A cysteine on an exposed strand marks the middle of this site, with a proline-bearing loop beside it. The target is a SagB family peptide dehydrogenase from Heyndrickxia sporothermodurans, possibly one domain of it, and the binder is a nanobody of 125 residues. Every structure and binding change here comes from computer prediction, with nothing measured in the lab.

Target sequence: MSKIHSRTDLTNNNLHNFVNNVESFHSTVFQKHKKIVKPTNLIYSNRKTSRDFNENKEIKEEDFEYILNNLYNSYPSAGGFYDVYSYLFINNVESYPSGIYHYNFSDEKPKCIYAGDIKAFVETANIQHEIINKSSFFILFCADTRRYIKKYGERGYRFLMLETGHISQNVINLSSSLNIGNFSCGGYLDNRYKDVLELNDYEIITHQLALGINII

Starting nanobody: QVQLQESGGGLVQPGGSLRLSCAASGFTFSDYVMGWFRQAPGKEREFVAASLSINGSTNYADSVKGRFTISTDNAKNTVYLQMNSLNSGDTAVYYCAAAPLGSLYVTRPENYQYWGQGTQVTVSS

Backbone model:
Amino acid sequence: MSKIHSRTDLTNNNLHNFVNNVESFHSTVFQKHKKIVKPTNLIYSNRKTSRDFNENKEIKEEDFEYILNNLYNSYPSAGGFYDVYSYLFINNVESYPSGIYHYNFSDEKPKCIYAGDIKAFVETANIQHEIINKSSFFILFCADTRRYIKKYGERGYRFLMLETGHISQNVINLSSSLNIGNFSCGGYLDNRYKDVLELNDYEIITHQLALGINII
Amino acid sequence: QVQLQESGGGLVQPGGSLRLSCAASGFTFSDYVMGWFRQAPGKEREFVAASLSINGSTNYADSVKGRFTISTDNAKNTVYLQMNSLNSGDTAVYYCAAAPLGSLYVTRPENYQYWGQGTQVTVSS
Repeated sequence: MSKIHSRTDLTNNNLHNFVNNVESFHSTVFQKHKKIVKPTNLIYSNRKTSRDFNENKEIKEEDFEYILNNLYNSYPSAGGFYDVYSYLFINNVESYPSGIYHYNFSDEKPKCIYAGDIKAFVETANIQHEIINKSSFFILFCADTRRYIKKYGERGYRFLMLETGHISQNVINLSSSLNIGNFSCGGYLDNRYKDVLELNDYEIITHQLALGINII
Repeated sequence: QVQLQESGGGLVQPGGSLRLSCAASGFTFSDYVMGWFRQAPGKEREFVAASLSINGSTNYADSVKGRFTISTDNAKNTVYLQMNSLNSGDTAVYYCAAAPLGSLYVTRPENYQYWGQGTQVTVSS
């Protein structure tokens, strides 16, 4: 596995420094970028990050399956590999018991790995666990790195992050079109997920995205 | 009382097919994960397949994927295992298992609360 990937892992040993850096940035005076507004068609609507989910509201089965059926559509993949896949951590989706599900583009339905309450685990694995645990489900994007590393070396790591970004933006657009809230949440402890999912050394976690019903 | 009763085992030639049935009583199928496990002599019990009847989610061991199909009939409280293209490595006692939804890893036999008595499948070589 590339050294650059392992250096980006968030662990119990470096969590404190990560949190301190984040909090210090918020206390410093930085000028935010001013958006230059050009004439636009608002068909895409203003995307907005959701931070307050209603944990008592479920996502309907048909909306959930619509998101999954389109999750891996129409994005570029380096080398044409398409080796990014997902774990779905479900709290509150109609007809889907809470648990952990595996899903890739060749699957018709997600495959249940673990059936049970996930909230205690989420607390151990995430800085922003309070927001995530109120979501209906979240997607943990994972990748098999072997073909990317073989073809591109360490630069393959960069391509995987970009590829995940393409997929994640598709999900954000899909969820927005269904009035389902979304929250990109990168403050997770990689090793906690690797252990619970029993990931191989050549598999990495690339991103995390929570979806749920907004509180108004 | 939860009870599971397997049937359909027997002797079959390589390349043949069998369909195992597991009649369940004492619980509502949609509240449970239903699984098939097998144990060859001298080996540990291993996962074969599982199904969540509420949404049709299925999970298969790599060694049987594409050859075996798990299905359920909720009206009859029965789970089936269709086994095609059998080979000598499939010889084992096959067990039906059930676990209520909650705190289980689907592939782990220790997470299942209820077990049938087993049915022998023998693939003659």

Numbering runs sequentially along each chain and follows no antibody scheme. The cysteine is the target's C112, on the strand from K111 to A115. From the nanobody's CDR2, S57 and N59 hydrogen bond to its backbone, and S57 also bonds to that of P110. Nearby, the nanobody's L52, I54, N55 and L101 meet the target's S95, Y96 and P97 loop. CDR3 runs along the strand, with S103, L104 and V106 making main-chain hydrogen bonds to the target's A115 and I113, while the nanobody's R108 forms a salt bridge with the target's E198. Replacements are always in the nanobody, and each candidate is built on, and compared with, the best design so far.

With Y105R in CDR3, computed binding goes down sharply. The tyrosine lies against the target's Y114, whereas the arginine candidate cannot be placed on the target with confidence. A flexible, charged side chain is probably a poor substitute for a ring on this nonpolar surface, and the starting design stays.

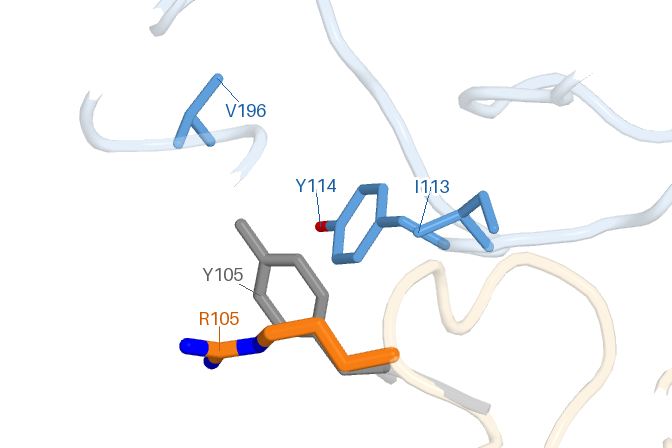
Y105R, overlaid on the earlier pose near the target's I113, Y114 and V196, with the old side chain gray, the new one orange and target residues blue. Here and below, any dashes link polar atoms that lie close in one sampled model; the text follows the consensus of the predictions, so the two can differ.

S103M, also in CDR3, sends computed binding far down. The serine shares a main-chain hydrogen bond with the target's A115, and with methionine no reliable binding mode emerges. Methionine has the same backbone atoms to offer, so the trouble may be its bulk or an effect on the loop's shape.

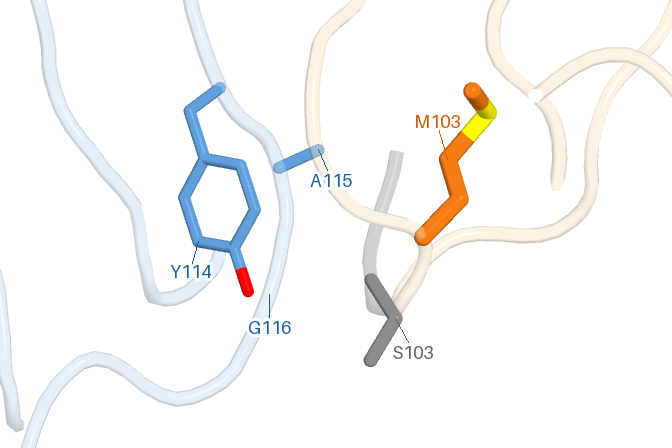
S103M beside the target's Y114, A115 and G116.

For the CDR2 pair N55V/S57L, computed binding goes down steeply. N55 hydrogen bonds to the backbone of the target's S95 and rests on Y96, while S57 bonds to the backbone at P110 and C112. Neither valine nor leucine has a side chain that can make such bonds, which may explain why the complex becomes uncertain. The loss cannot be assigned to either replacement alone.

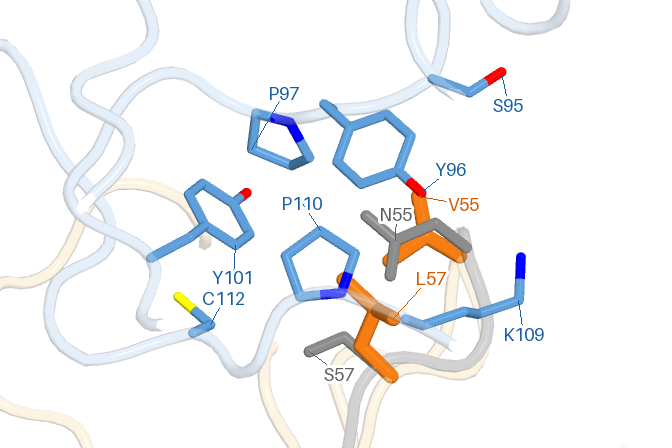
N55V/S57L, overlaid on the earlier pose among the target's S95, Y96, P97, Y101, K109, P110 and C112.

L101F in CDR3 makes computed binding go up. Leucine and phenylalanine both sit against the target's P97, so the partner is unchanged. Aromatic rings often stack well on proline, and a broader, flatter contact is a plausible source of the gain. This candidate becomes the best design so far.

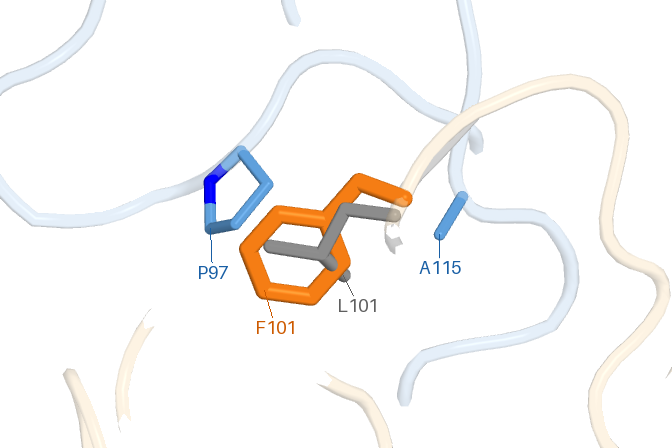
L101F with the target's P97 and A115.

At the adjacent position, G102L takes computed binding down by a wide margin. In the F101 design, the glycine makes a main-chain hydrogen bond to the target's A115, but the leucine version has no dependable placement. Glycine allows close approaches and unusual backbone angles, either of which this version of CDR3 may need.

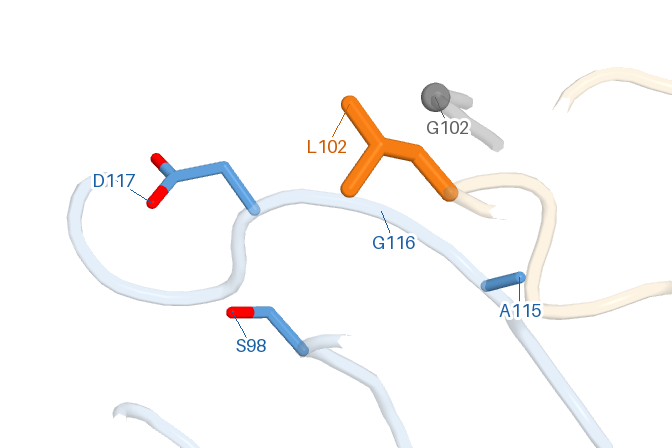
G102L, overlaid on the earlier pose near the target's S98, A115, G116 and D117.

When L104V is made in CDR3, computed binding goes up. The leucine both packs against the target's A115 and bonds to it through the main chain, and valine keeps only the hydrogen bond. The contacts alone do not explain the gain. Valine is compact and favors extended backbones, so it may help the loop lie along the target's strand. V104 is carried forward with F101.

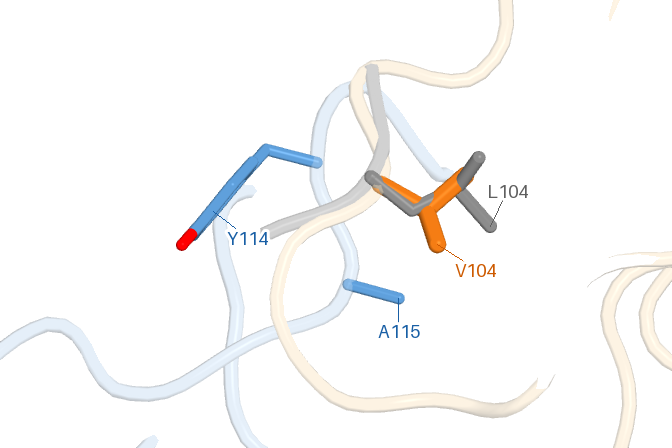
L104V next to the target's Y114 and A115.

G102L, now on the F101/V104 background, leaves computed binding about level. The glycine's main-chain bond to the target's A115 gives way to a faint touch from leucine. Meanwhile the nanobody's F101 and V104 gain packing on A115, and its S103 gains a hydrogen bond to the target's Y114, which may offset the loss. The same replacement was very costly with leucine at 104, so tolerance here seems to depend on the rest of the loop. With nothing gained, G102 stays.

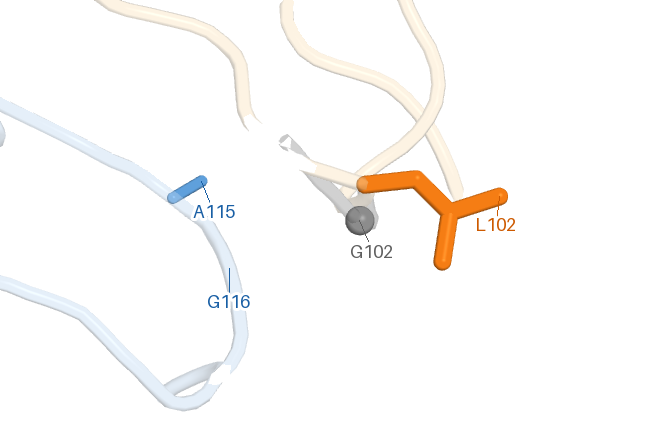
G102L beside the target's A115 and G116.

Under N55G in CDR2, computed binding goes down heavily. The asparagine bonds to the backbone of the target's S95, lies on Y96 and, in the best design so far, also bonds to K109 through its own backbone. Glycine merely grazes S95. The nanobody's S57 also loses its bonds to the target's P110 and C112, and new packing of L52 and S57 against the target's Y101 does not make up the difference. N55 therefore appears to hold its neighbors in position as well as making contacts itself.

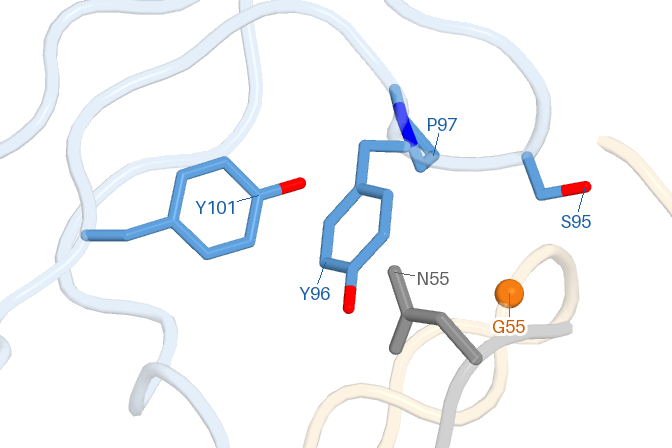
N55G with the target's S95, Y96, P97 and Y101.

Further along CDR2, N59A brings computed binding a long way down. The asparagine rests against the target's K111 and hydrogen bonds to the backbone of C112, while alanine hardly reaches C112. A methyl group cannot stand in for an amide, and the result suggests that this polar link to the strand is an important anchor.

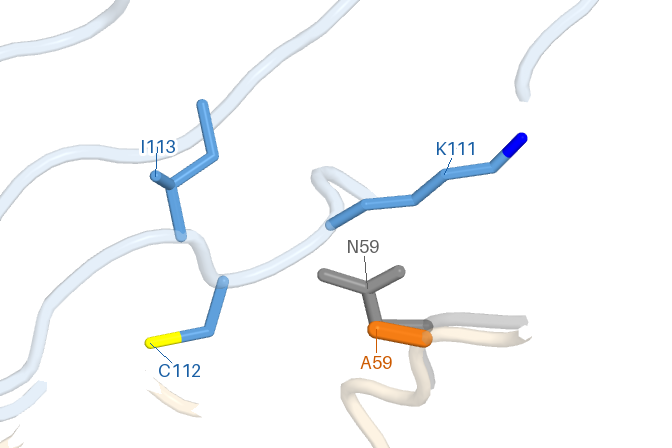
N59A near the target's K111, C112 and I113.

S57E/F101W changes both CDR2 and CDR3, and computed binding goes down drastically. The serine bonds to the backbone of the target's P110 and C112 and the phenylalanine covers P97, but with both replaced the prediction settles on no convincing complex. Glutamate is longer than serine and cannot donate a hydrogen bond when charged, and tryptophan may be too large for the space by P97. Either or both could be responsible.

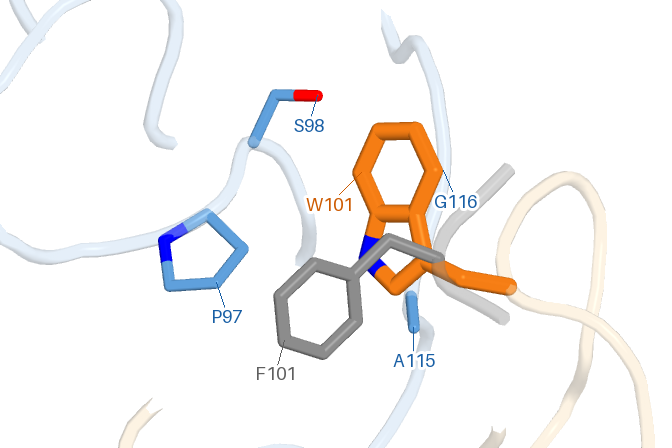
The F101W half of the pair, with the target's P97, S98, A115 and G116.

After T58L in CDR2, computed binding is essentially unchanged. Threonine and leucine each only brush the target's K111. Although it lies between two residues that bond to the strand, this side chain seems to point mostly away from the target, giving extra nonpolar bulk little to cover. T58 is retained.

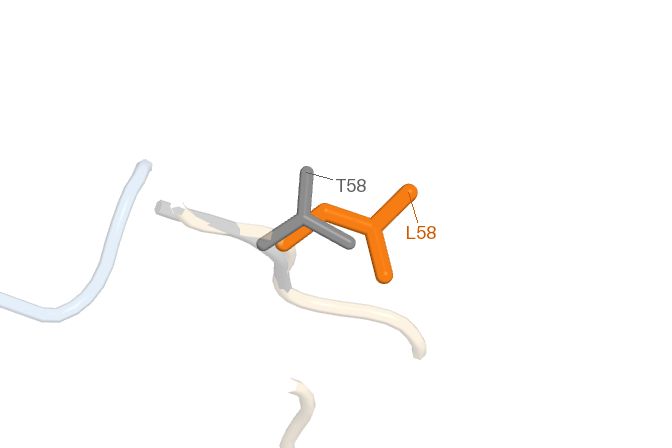
T58L, with no target residue near enough to be drawn.

With Y105W/R108H in CDR3, computed binding goes up. The tyrosine packs only against the target's Y114, whereas tryptophan spreads across I113, Y114 and V196, joining the strand to a neighboring helix. R108 has only a marginal contact with the target's E198 by this stage, and histidine makes no lasting contact. Wider nonpolar coverage by tryptophan is an attractive explanation, but the two replacements arrive together and their shares are unknown. Both join F101 and V104 in the best design so far.

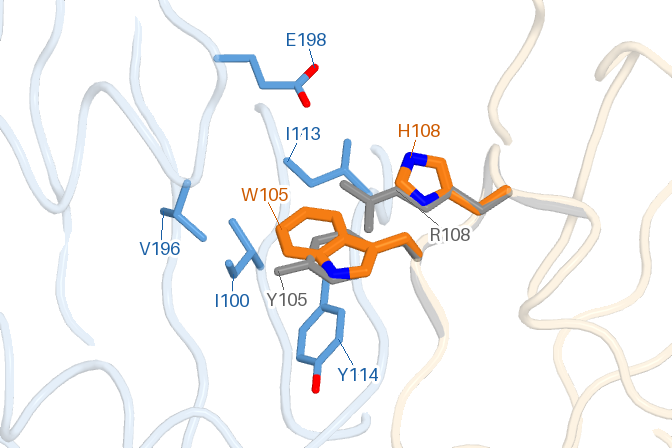
Y105W/R108H with the target's I100, I113, Y114, V196 and E198.

W105L moves computed binding down. Leucine still meets the target's Y114 but gives up the tryptophan's contacts with I113 and V196. Being nonpolar is apparently not enough here, and the side chain likely needs the breadth to span the patch.

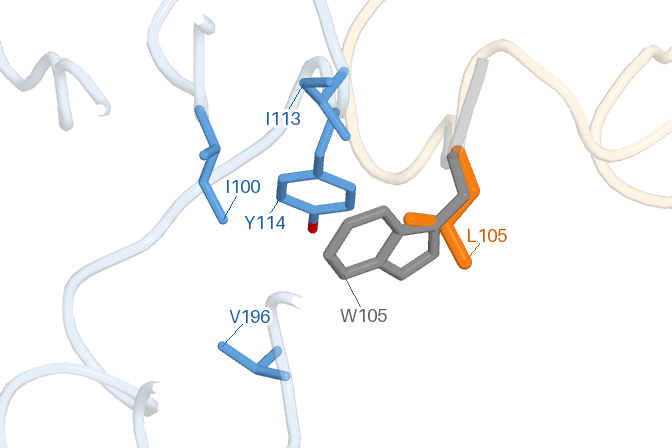
W105L facing the target's I100, I113, Y114 and V196.

Computed binding with W105R goes down. Arginine reaches the backbone of the target's V196 and makes a hydrogen bond, but the packing on I113, Y114 and V196 is gone. One polar bond seems a poor trade for that surface. The drop is milder than for Y105R in the starting design, though it points the same way, and W105 stays.

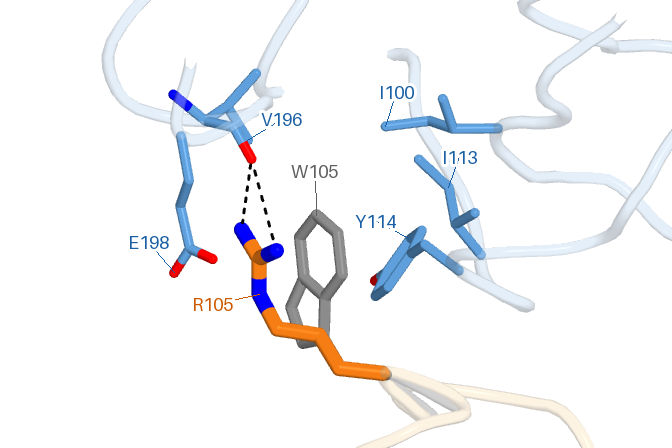
W105R among the target's I100, I113, Y114, V196 and E198.

V104F drives computed binding far down. Phenylalanine keeps the main-chain bond to the target's A115 and adds packing on that residue, yet the nanobody's G102 loses its own main-chain bond to A115. The ring may push the loop out of alignment. Valine does better here than either leucine or phenylalanine, which suggests that a close backbone fit matters more than added side-chain contact.

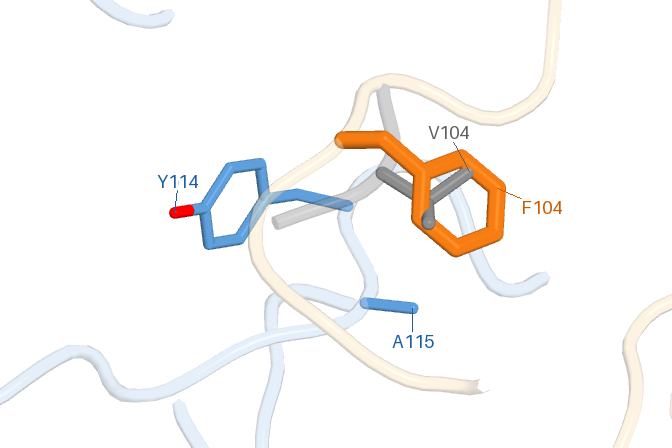
V104F beside the target's Y114 and A115.

For V33A/N55D, in CDR1 and CDR2, computed binding goes down severely. V33 only skims the target's A115, while N55 engages S95, Y96 and K109, and the candidate's position on the target is left in doubt. Aspartate lacks the amide donor that probably bonds to the S95 backbone, which would fit the N55G result. However, V33 might support the loops from within the nanobody, so its replacement cannot be ruled out as a cause.

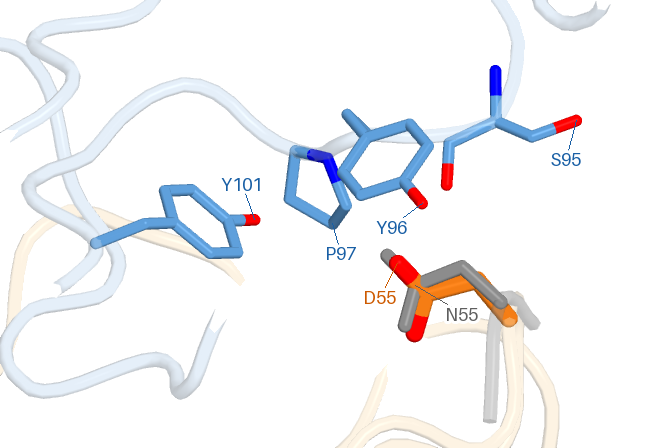
The N55D half of the pair, overlaid on the earlier pose near the target's S95, Y96, P97 and Y101.

T58D in CDR2 makes computed binding go down. Like threonine, aspartate has only a glancing contact with the target's K111, and no salt bridge forms. The nanobody's S57 trades its side-chain bond to the C112 backbone for a main-chain one, and both L52 and S57 come to rest on the target's Y101, as they do with N55G. Since leucine is tolerated at 58, the cost may come from aspartate shifting the loop more than from losing threonine. T58 stays.

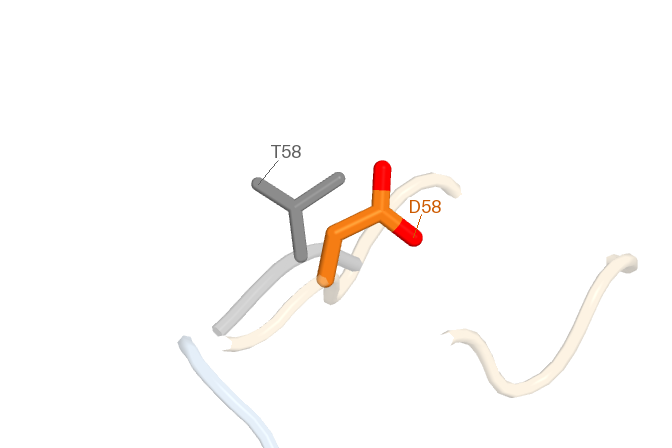
T58D, with no target residue within drawing range.

The best design overall carries L101F/L104V/Y105W/R108H, all in CDR3. Its computed binding is far above that of the start, and its interface is predicted with confidence.

Final nanobody: QVQLQESGGGLVQPGGSLRLSCAASGFTFSDYVMGWFRQAPGKEREFVAASLSINGSTNYADSVKGRFTISTDNAKNTVYLQMNSLNSGDTAVYYCAAAPFGSVWVTHPENYQYWGQGTQVTVSS

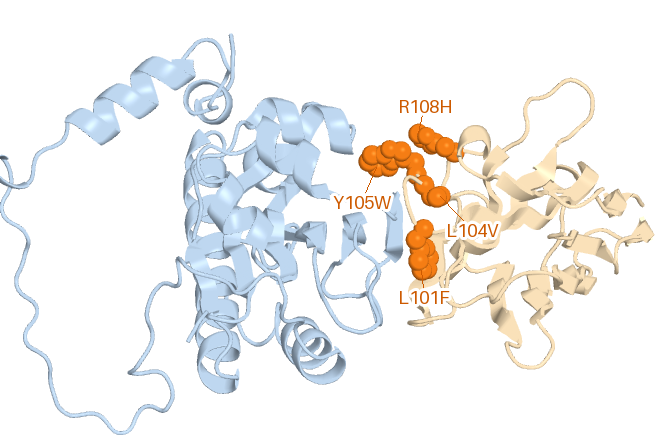
The whole final complex, with the target pale blue, the nanobody pale orange and the side chains that differ from the start as orange spheres.

On this target, the predictions favor a binder that satisfies the exposed backbone from P110 to A115 and covers the nonpolar surface on either side. In CDR2, that means short polar side chains: N55 for the target's S95 backbone, N59 for that of C112, and S57 for P110 and C112, though S57 is only ever replaced as part of a pair. In CDR3, it means compact residues at G102, S103 and V104, whose main chain bonds to the target's A115. The predictions also favor aromatic rings in two places, with F101 on the target's P97 and W105 across I113, Y114 and V196. The nanobody's L52, I54 and V106 supply further packing but are untested, as is its framework K65, which lies close to the like-charged K111 of the target.

The predictions argue against removing the amides at nanobody positions 55 and 59, adding bulk at 103 or 104, placing aspartate at 58, or using leucine or arginine at 105. Leucine at 102 is at best neutral, and the final design has no steady contact from position 108. Above all, they disfavor extra contacts that come at the expense of the hydrogen bonds along the target's strand.